# Interface variants of a minibinder against a TfoX N-terminal domain-containing protein

The target was a bacterial TfoX N-terminal domain-containing protein.

Target sequence: MAGRTVTVMAVSNDYRDFVLELLAPLGQVSARRMFGGVGIYANGLFFALIADDVLYLKGDEDLKVAFEAVGSQAFAPFEDGKTMAYWTAPAEALDDQDLLLDWARKSLAVAARKQKPSPKGRGRGPR

Starting binder sequence: SERERELRERMIELADEVLREHSSVPGAREIVEDLKRRLRTAPIRDLWDAVEYIDRRARRETGSPALFRALFEEIFEPVASEMEQLYQEAQQ

Modelled complex:
Amino acid sequence: MAGRTVTVMAVSNDYRDFVLELLAPLGQVSARRMFGGVGIYANGLFFALIADDVLYLKGDEDLKVAFEAVGSQAFAPFEDGKTMAYWTAPAEALDDQDLLLDWARKSLAVAARKQKPSPKGRGRGPR
Amino acid sequence: SERERELRERMIELADEVLREHSSVPGAREIVEDLKRRLRTAPIRDLWDAVEYIDRRARRETGSPALFRALFEEIFEPVASEMEQLYQEAQQ
């Protein structure tokens, strides 16, 4: 009994524009469609996404604890229940721009750490 | 540019890893080979359109949550910031 288990959720232009307006003080904020939702970038760093008109912010092990302490839920877009490392923006933050920006800056810090990867270390020799 | 070449090579390497992990998913090879072809040939200005197309193709043709998550978590998320930065620089 195989069924379609992949769920893709639409993002309305009005919700996307609302979120972008709230996040604008972070700098150059952009949005790109990807994977059935919208990816959000600040100054070129991917740190958030919108799926089904819900804003999710990138996290890590520490930020997960902070998110869940305020009731944010992990992003689980499929019926198998597996989660991805994004959490709903806290509900009160969508009505309080300063609070949202505080959370977003934490997610941006996670994104910056993860961007630097790569193999990255292999090219360290002097040149 | 060297950063663009390194990004494309990194994405191709990641795509090969995803295919190795998901080779039993019907349609996965065709999706990953299409992605790799587009990564080799599309100009940087068109890479986001290519990503969107591969995403839609994977959803329609495989229906596999595991492959979808792997394409997102193992290929695109690790490079999304660098790709956006290169895209923004190309629009100068």

All structures and binding effects were inferred from computed models of the complex, not measured.

## Binder helix 4 and the adjoining loop

The first variant carried L71→F in helix 4 of the starting binder, where the leucine lay against target F35. The edit was predicted to be binding-neutral. The phenylalanine also met F35 and found no other partner, so the larger ring apparently added little. The starting sequence remained the working design.

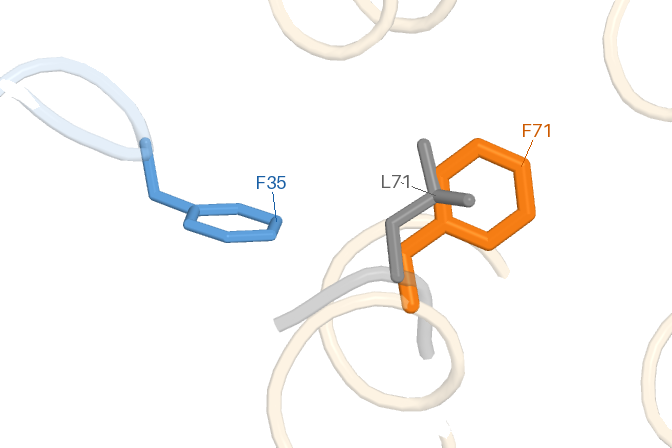
Binder edit L71→F beside target F35, with the old side chain in gray, the new one in orange and the target in blue. Here and below, any dashes link polar atoms that lie close in one sampled model; the text goes by what most predictions agree on, which may be fewer bonds.

F72→V was combined with E77→M. Binder F72 had nestled among target M34, F35, F46, M84 and Y86, while loop residue E77 had touched target F46, hydrogen-bonded to Y86 and formed a salt bridge with K58. The modelled interface was plausibly as stable as before, and neither edit was kept. V72 reached only target F35, and M77 lay against F46, M84 and Y86. The methionine's nonpolar contacts may have offset the losses.

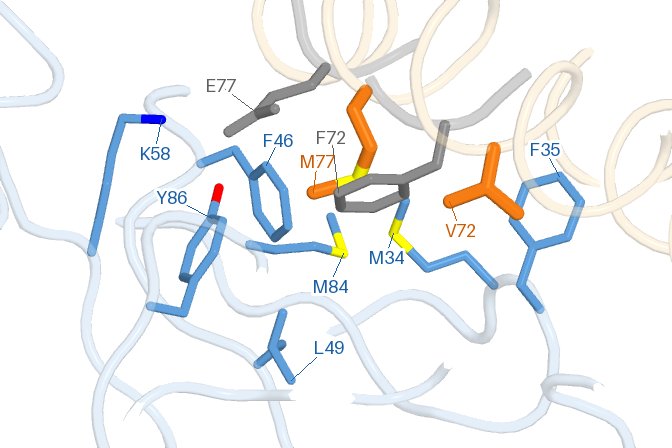
Binder edits F72→V and E77→M among target M34, F35, F46, K58, M84 and Y86.

R5→L changed a helix 1 residue with no lasting target contact, and the accompanying F68→Q replaced a ring resting on target F35 and F78. Introducing the pair was predicted to raise binding, and both entered the working design. L5 stayed off the target, Q68 touched only F78, and binder P65 lost its contact with F78. These contacts did not explain the gain, and neither edit was tested alone.

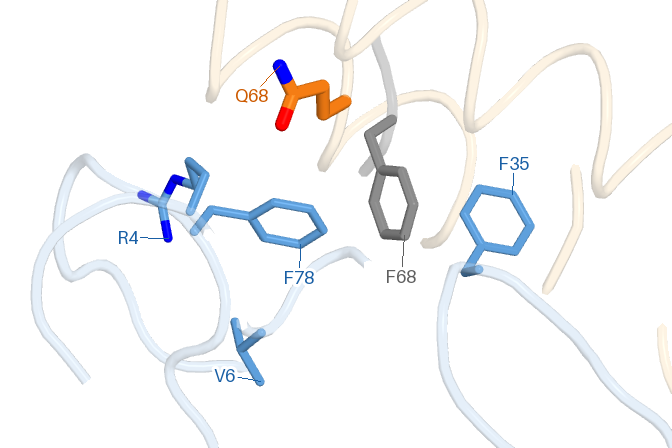
Binder edit F68→Q near target R4, V6, F35 and F78.

F72→I, made alone, replaced the ring seated among the target's methionines and aromatic residues. It had little predicted effect on binding and was not adopted. The binder shifted on the target, leaving I72 against target F35, F78 and M84. This hydrophobic surface seemed able to accommodate a smaller, branched side chain through a change in pose.

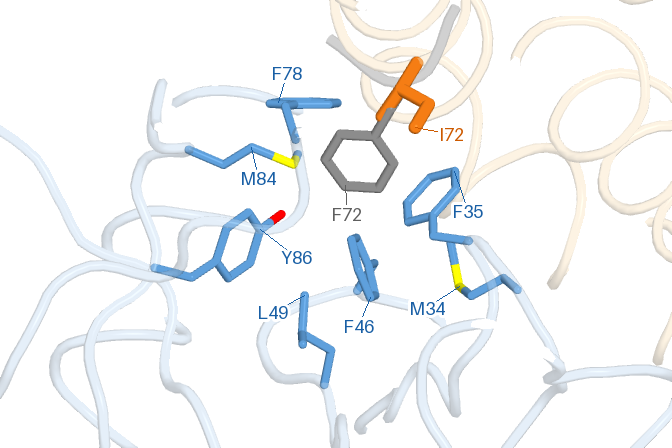
Binder edit F72→I with target M34, F35, F46, F78, M84 and Y86.

The next variant paired Q68→F, where the glutamine touched target F78, with Q88→R in helix 5, where the glutamine grazed target S30 and R32. The resulting interface was predicted to be far less stable, and the pair was dropped. F68 contacted target F35, F78 and M84, and R88 brushed Q28 and G44. However, binder R69 came off target F78, and binder Q85 lost its hydrogen bond to the target G44 backbone. Either new side chain may have displaced a useful neighbour.

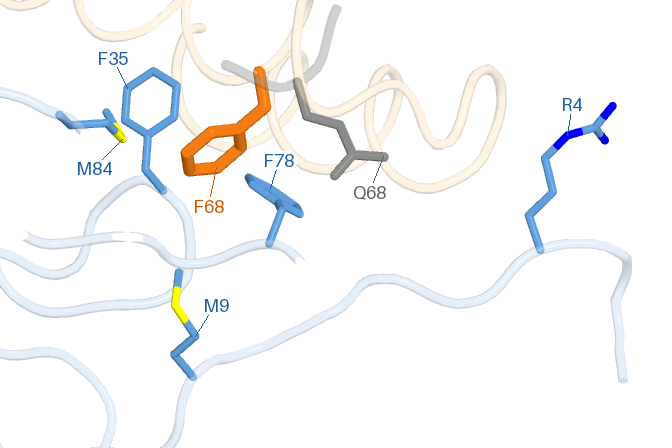
Binder edit Q68→F near target F35, F78 and M84.

E77→P removed the loop glutamate that engaged target F46, K58 and Y86. Introducing it lowered predicted binding sharply, so E77 stayed. The proline made no persistent contact, and the losses spread: binder W48 left target Y41, F72 left target M34, and Q85 lost its bond to target G44. Since methionine had been tolerated here alongside F72→V, proline's constraint on the backbone was a likelier cause than the missing salt bridge alone.

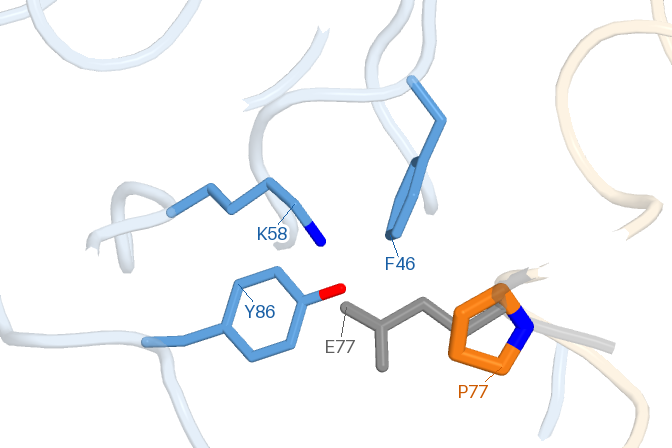
Binder edit E77→P with target F46, K58 and Y86.

## Binder helix 1 and the contacts around target R32 and F35

R3→E and E6→D were made together in helix 1. Binder R3 had lain against the similarly charged target R122, and E6 had grazed target P119, K120 and R122. For this binder, the pair was computed to be binding-neutral and was not kept. Neither new residue held a target contact. Removing the possible repulsion brought no evident benefit, suggesting that this edge contributed little.

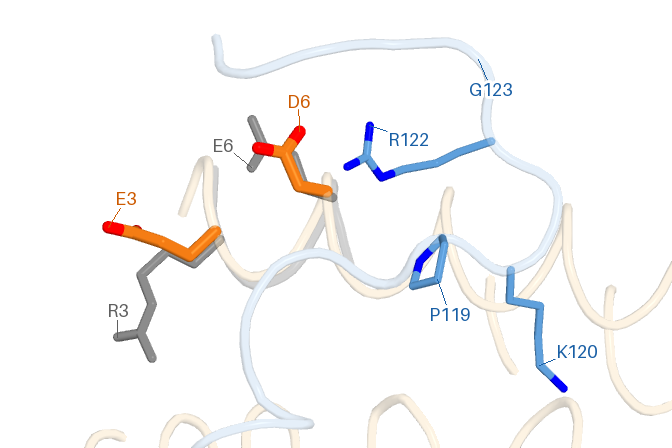
Binder edits R3→E and E6→D near target P119, K120 and R122.

E6→Y altered the same peripheral glutamate, while Q85→T shortened a helix 5 side chain hydrogen-bonded to the target G44 backbone. The predicted interface was about as stable as before, and the working design did not change. Y6 only skimmed target P119, and T85 skimmed G44 without the hydrogen bond. That bond appeared dispensable, at least in this combination.

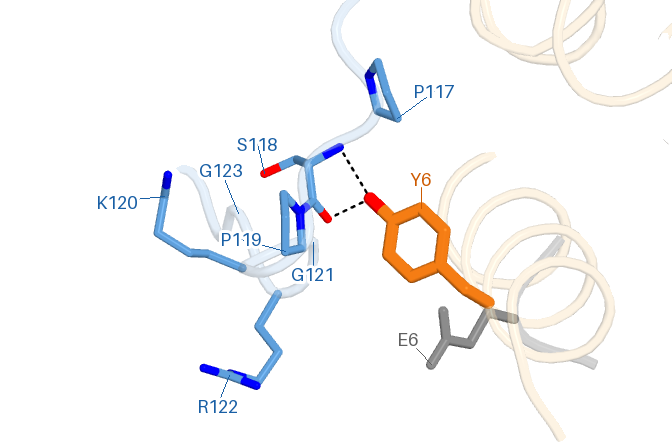
Binder edit E6→Y beside the target segment from P117 to G123.

L71→Y, at the leucine touching target F35, was tested with P78→H, at a binder loop position without a regular target partner. Introducing both was expected to lower binding, and they were set aside. Y71 still met F35 and H78 gained no partner, but binder E77 lost contact with target F46, and binder E84 lost its hydrogen bond to target S30. The tyrosine hydroxyl or the loss of the rigid proline could have disturbed the loop and the following helix.

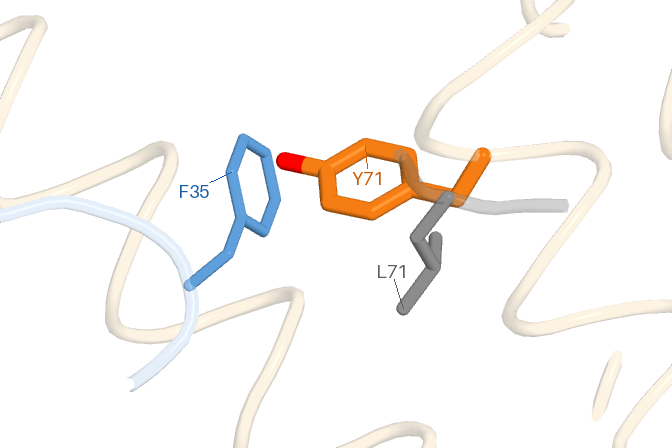
Binder edit L71→Y beside target F35.

W48→S replaced a helix 3 tryptophan that lay across target R32, M34 and Y41. The edit was predicted to help binding and joined the working design. The serine made only glancing contact with target R32 and R33, so added contact could not account for the result. The bulky indole may have hindered the seating of the rest of the binder against this partly charged target strand.

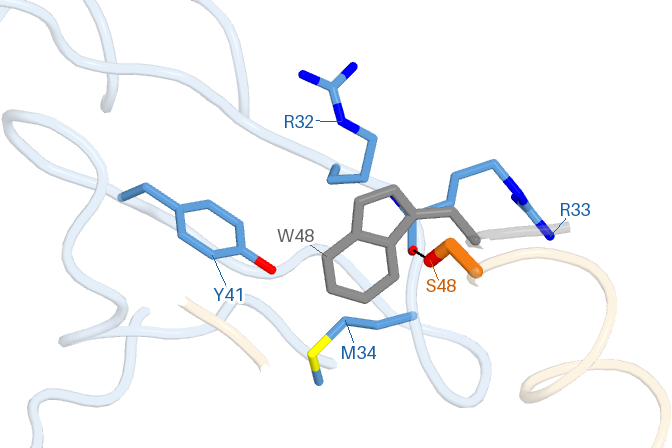
Binder edit W48→S with target R32, R33, M34 and Y41.

M11→L changed a helix 1 residue that had no sustained contact with the target. The modelled interface afterwards was much less stable, and methionine was retained. L11 also stayed off the target, yet binder L71 lost target F35, and binder F72 and F76 both lost target M34. The effect was presumably indirect, with the branched leucine altering the internal packing that positioned helix 4.

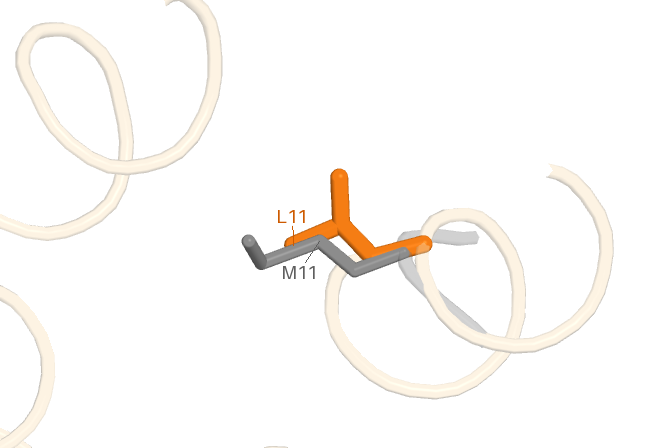
Binder edit M11→L, with the old binder laid onto the new pose and no target residue near enough to draw.

## Charged and polar positions across the interface

R69→P was combined with E77→G. In helix 4, R69 had formed a salt bridge with target D80 and leaned on F78, K82 and M84, while E77 had engaged target K58 and Y86. Introducing these edits was predicted to lower binding greatly, and both were discarded. The variant could not be placed reliably on the target, so its contacts were unknown. A helix-breaking proline and a flexible glycine probably compromised the local structure as well as removing charge pairs.

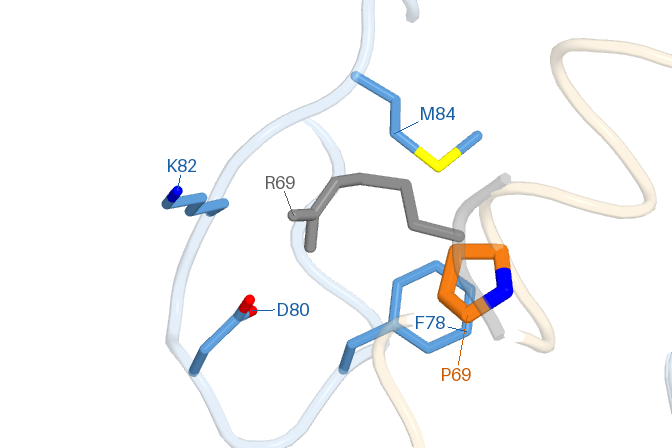
Binder edit R69→P, with the variant laid onto the earlier design's pose beside target F78, D80, K82 and M84.

Y87→A truncated a helix 5 tyrosine that rested on target R32. It was binding-neutral in the prediction and was not carried forward. A87 scarcely reached R32, and binder E84 and Q88 lost their hydrogen bonds to target S30, while binder Q85 bonded to target Q115. This polar margin seemed able to rearrange at little cost.

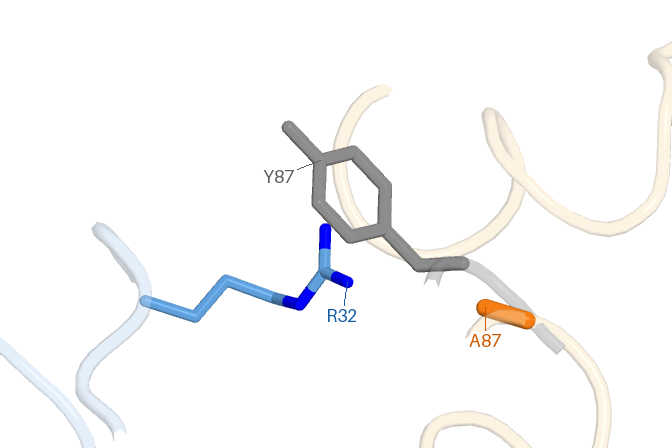
Binder edit Y87→A beside target R32.

D55→M replaced a helix 3 aspartate lying against target F35. The interface after this edit was computed to be far less stable, so D55 stayed. M55 touched target F78 as well as F35, but binder L71 lost F35, F72 lost target M34, and E84 lost its bond to target S30. The longer side chain may have crowded the aromatic patch, despite its compatible hydrophobic character.

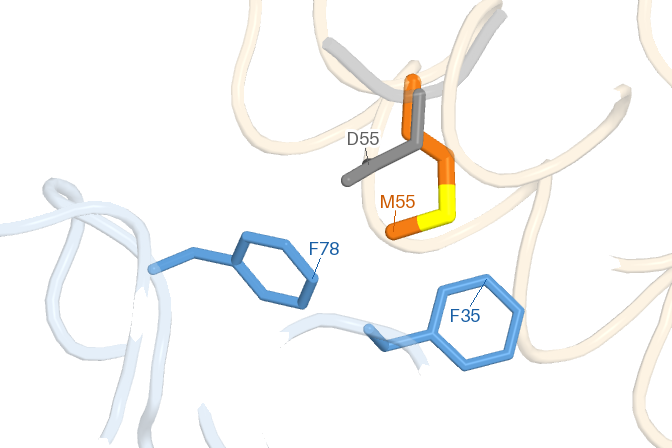
Binder edit D55→M near target F35 and F78, with the old binder laid onto the new pose.

E73→Y and E84→D were introduced together. Binder E73 had touched target M84, and E84 had hydrogen-bonded to target S30, paired with R32 and rested on Y41. Predicted binding fell, and neither edit was retained. Y73 kept M84 and bonded to the target A85 backbone, while D84 kept R32 and Y41 but lost S30. Binder L71 and F72 also slipped off target F35 and M34, respectively. The shorter acid or the bulkier ring may have shifted the binder enough to outweigh the new contacts.

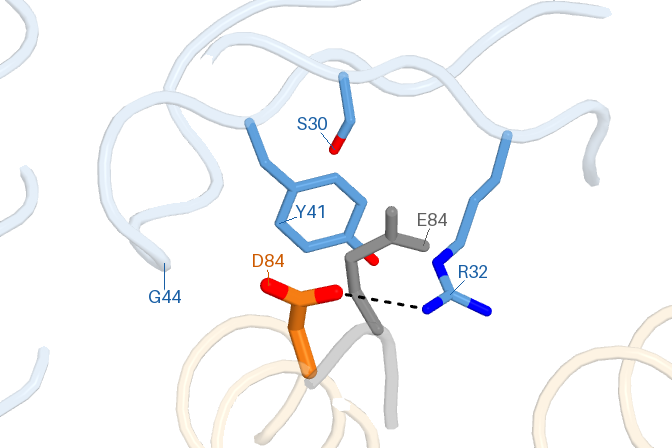
Binder edit E84→D with target S30, R32, Y41 and G44.

## Binder helices 3 and 5

V51→F and E52→D changed neighbours in helix 3, where the valine touched target F35 and the glutamate formed a salt bridge with target R33. The pair was predicted to help binding and became part of the working design. F51 remained on F35, while D52 gave up the salt bridge, settled against target M34 and hydrogen-bonded to the backbone of F35 and G36. Aromatic packing and a short acid suited to backbone amides could both have contributed, but their effects were not separated.

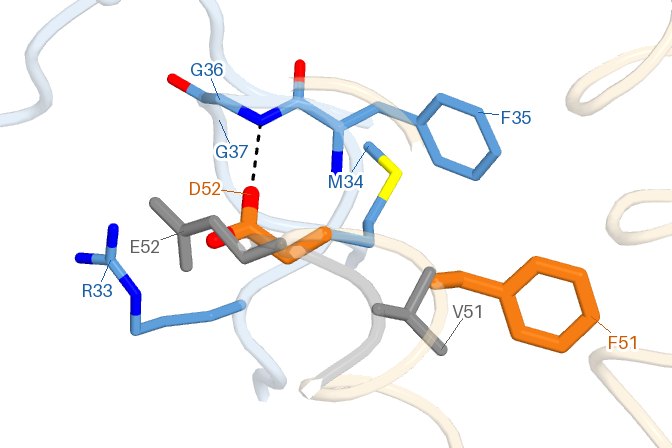
Binder edits V51→F and E52→D along target R33, M34, F35, G36 and G37.

S48→K was paired with S81→T. Binder S48 by now hydrogen-bonded to the target R33 backbone, and S81 in helix 5 touched target L45 and bonded to the F46 backbone. The predicted interface was markedly less stable, and both serines were kept. K48 lay against target Y41 and the positively charged R32. T81 preserved the serine's contacts and added target Q115, but binder D52 lost target M34 and Q85 lost target G44. Repulsion and renewed bulk at position 48 were plausible causes, although the threonine could not be excluded.

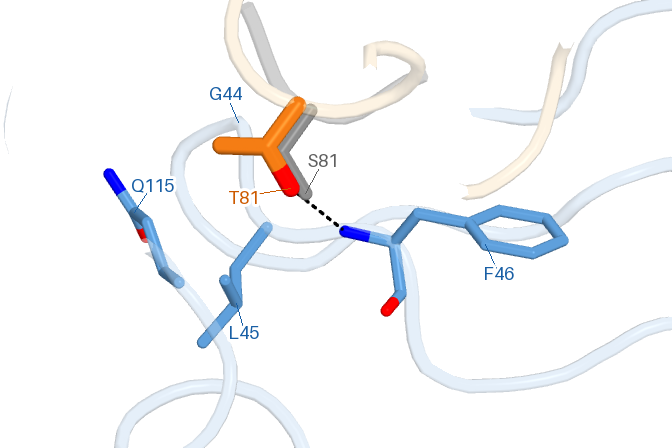
Binder edit S81→T with target G44, L45, F46 and Q115.

D55→R, at the aspartate beside target F35, was combined with A80→G, at a helix 5 alanine resting on target F46. Introducing the two was predicted to lower binding, and the working design stood. R55 touched F35 and bonded to its backbone, while binder D52 lost its own bond there and its contact with target M34. G80 left F46 and only grazed target Y41. The long arginine may have competed with D52, and the glycine may have cost both packing and helix stability.

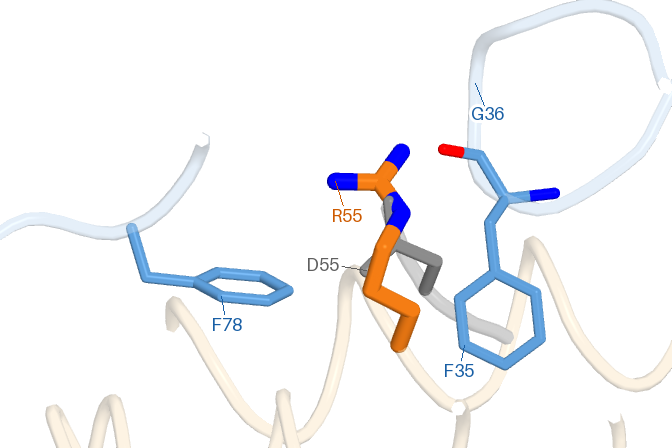
Binder edit D55→R near target F35, G36 and F78.

## The interface as a whole

The best design overall carried R5→L, W48→S, V51→F, E52→D and F68→Q. Its interface was modelled with confidence, and its predicted binding was far better than that of the starting sequence.

Final binder sequence: SERELELRERMIELADEVLREHSSVPGAREIVEDLKRRLRTAPIRDLSDAFDYIDRRARRETGSPALQRALFEEIFEPVASEMEQLYQEAQQ

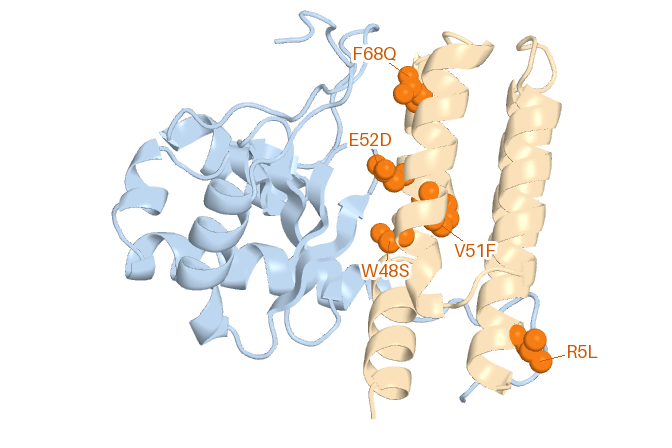
The final complex, with the target in pale blue, the binder in pale orange and the side chains that differ from the start as orange spheres.

The predictions favored a hydrophobic binder face over target M34, F35 and F46, supplied by F51, L71, F72, F76 and A80, with some latitude in size at positions 71 and 72. Around it, they favored short polar side chains in helix 3: serine at 48, aspartate at 55 and, together with F51, aspartate at 52 to meet the target backbone. Glutamine at 68 fared better than phenylalanine, though always alongside another edit.

The favored rim paired binder R69 with target D80, E77 with target K58 and E84 with target R32, while binder S81 bonded to the target F46 backbone. None of these polar contacts was shown to be essential by itself. Away from the interface, binder position 11 preferred methionine to leucine.

The predictions argued against proline at binder position 77 and a long side chain at 55. On the weaker evidence of paired edits, they also disfavored proline at 69, a positive charge at 48, glycine at 77 or 80, and a shortened acid at 84. Larger side chains that gained contacts while other binder residues lost theirs generally fared worse.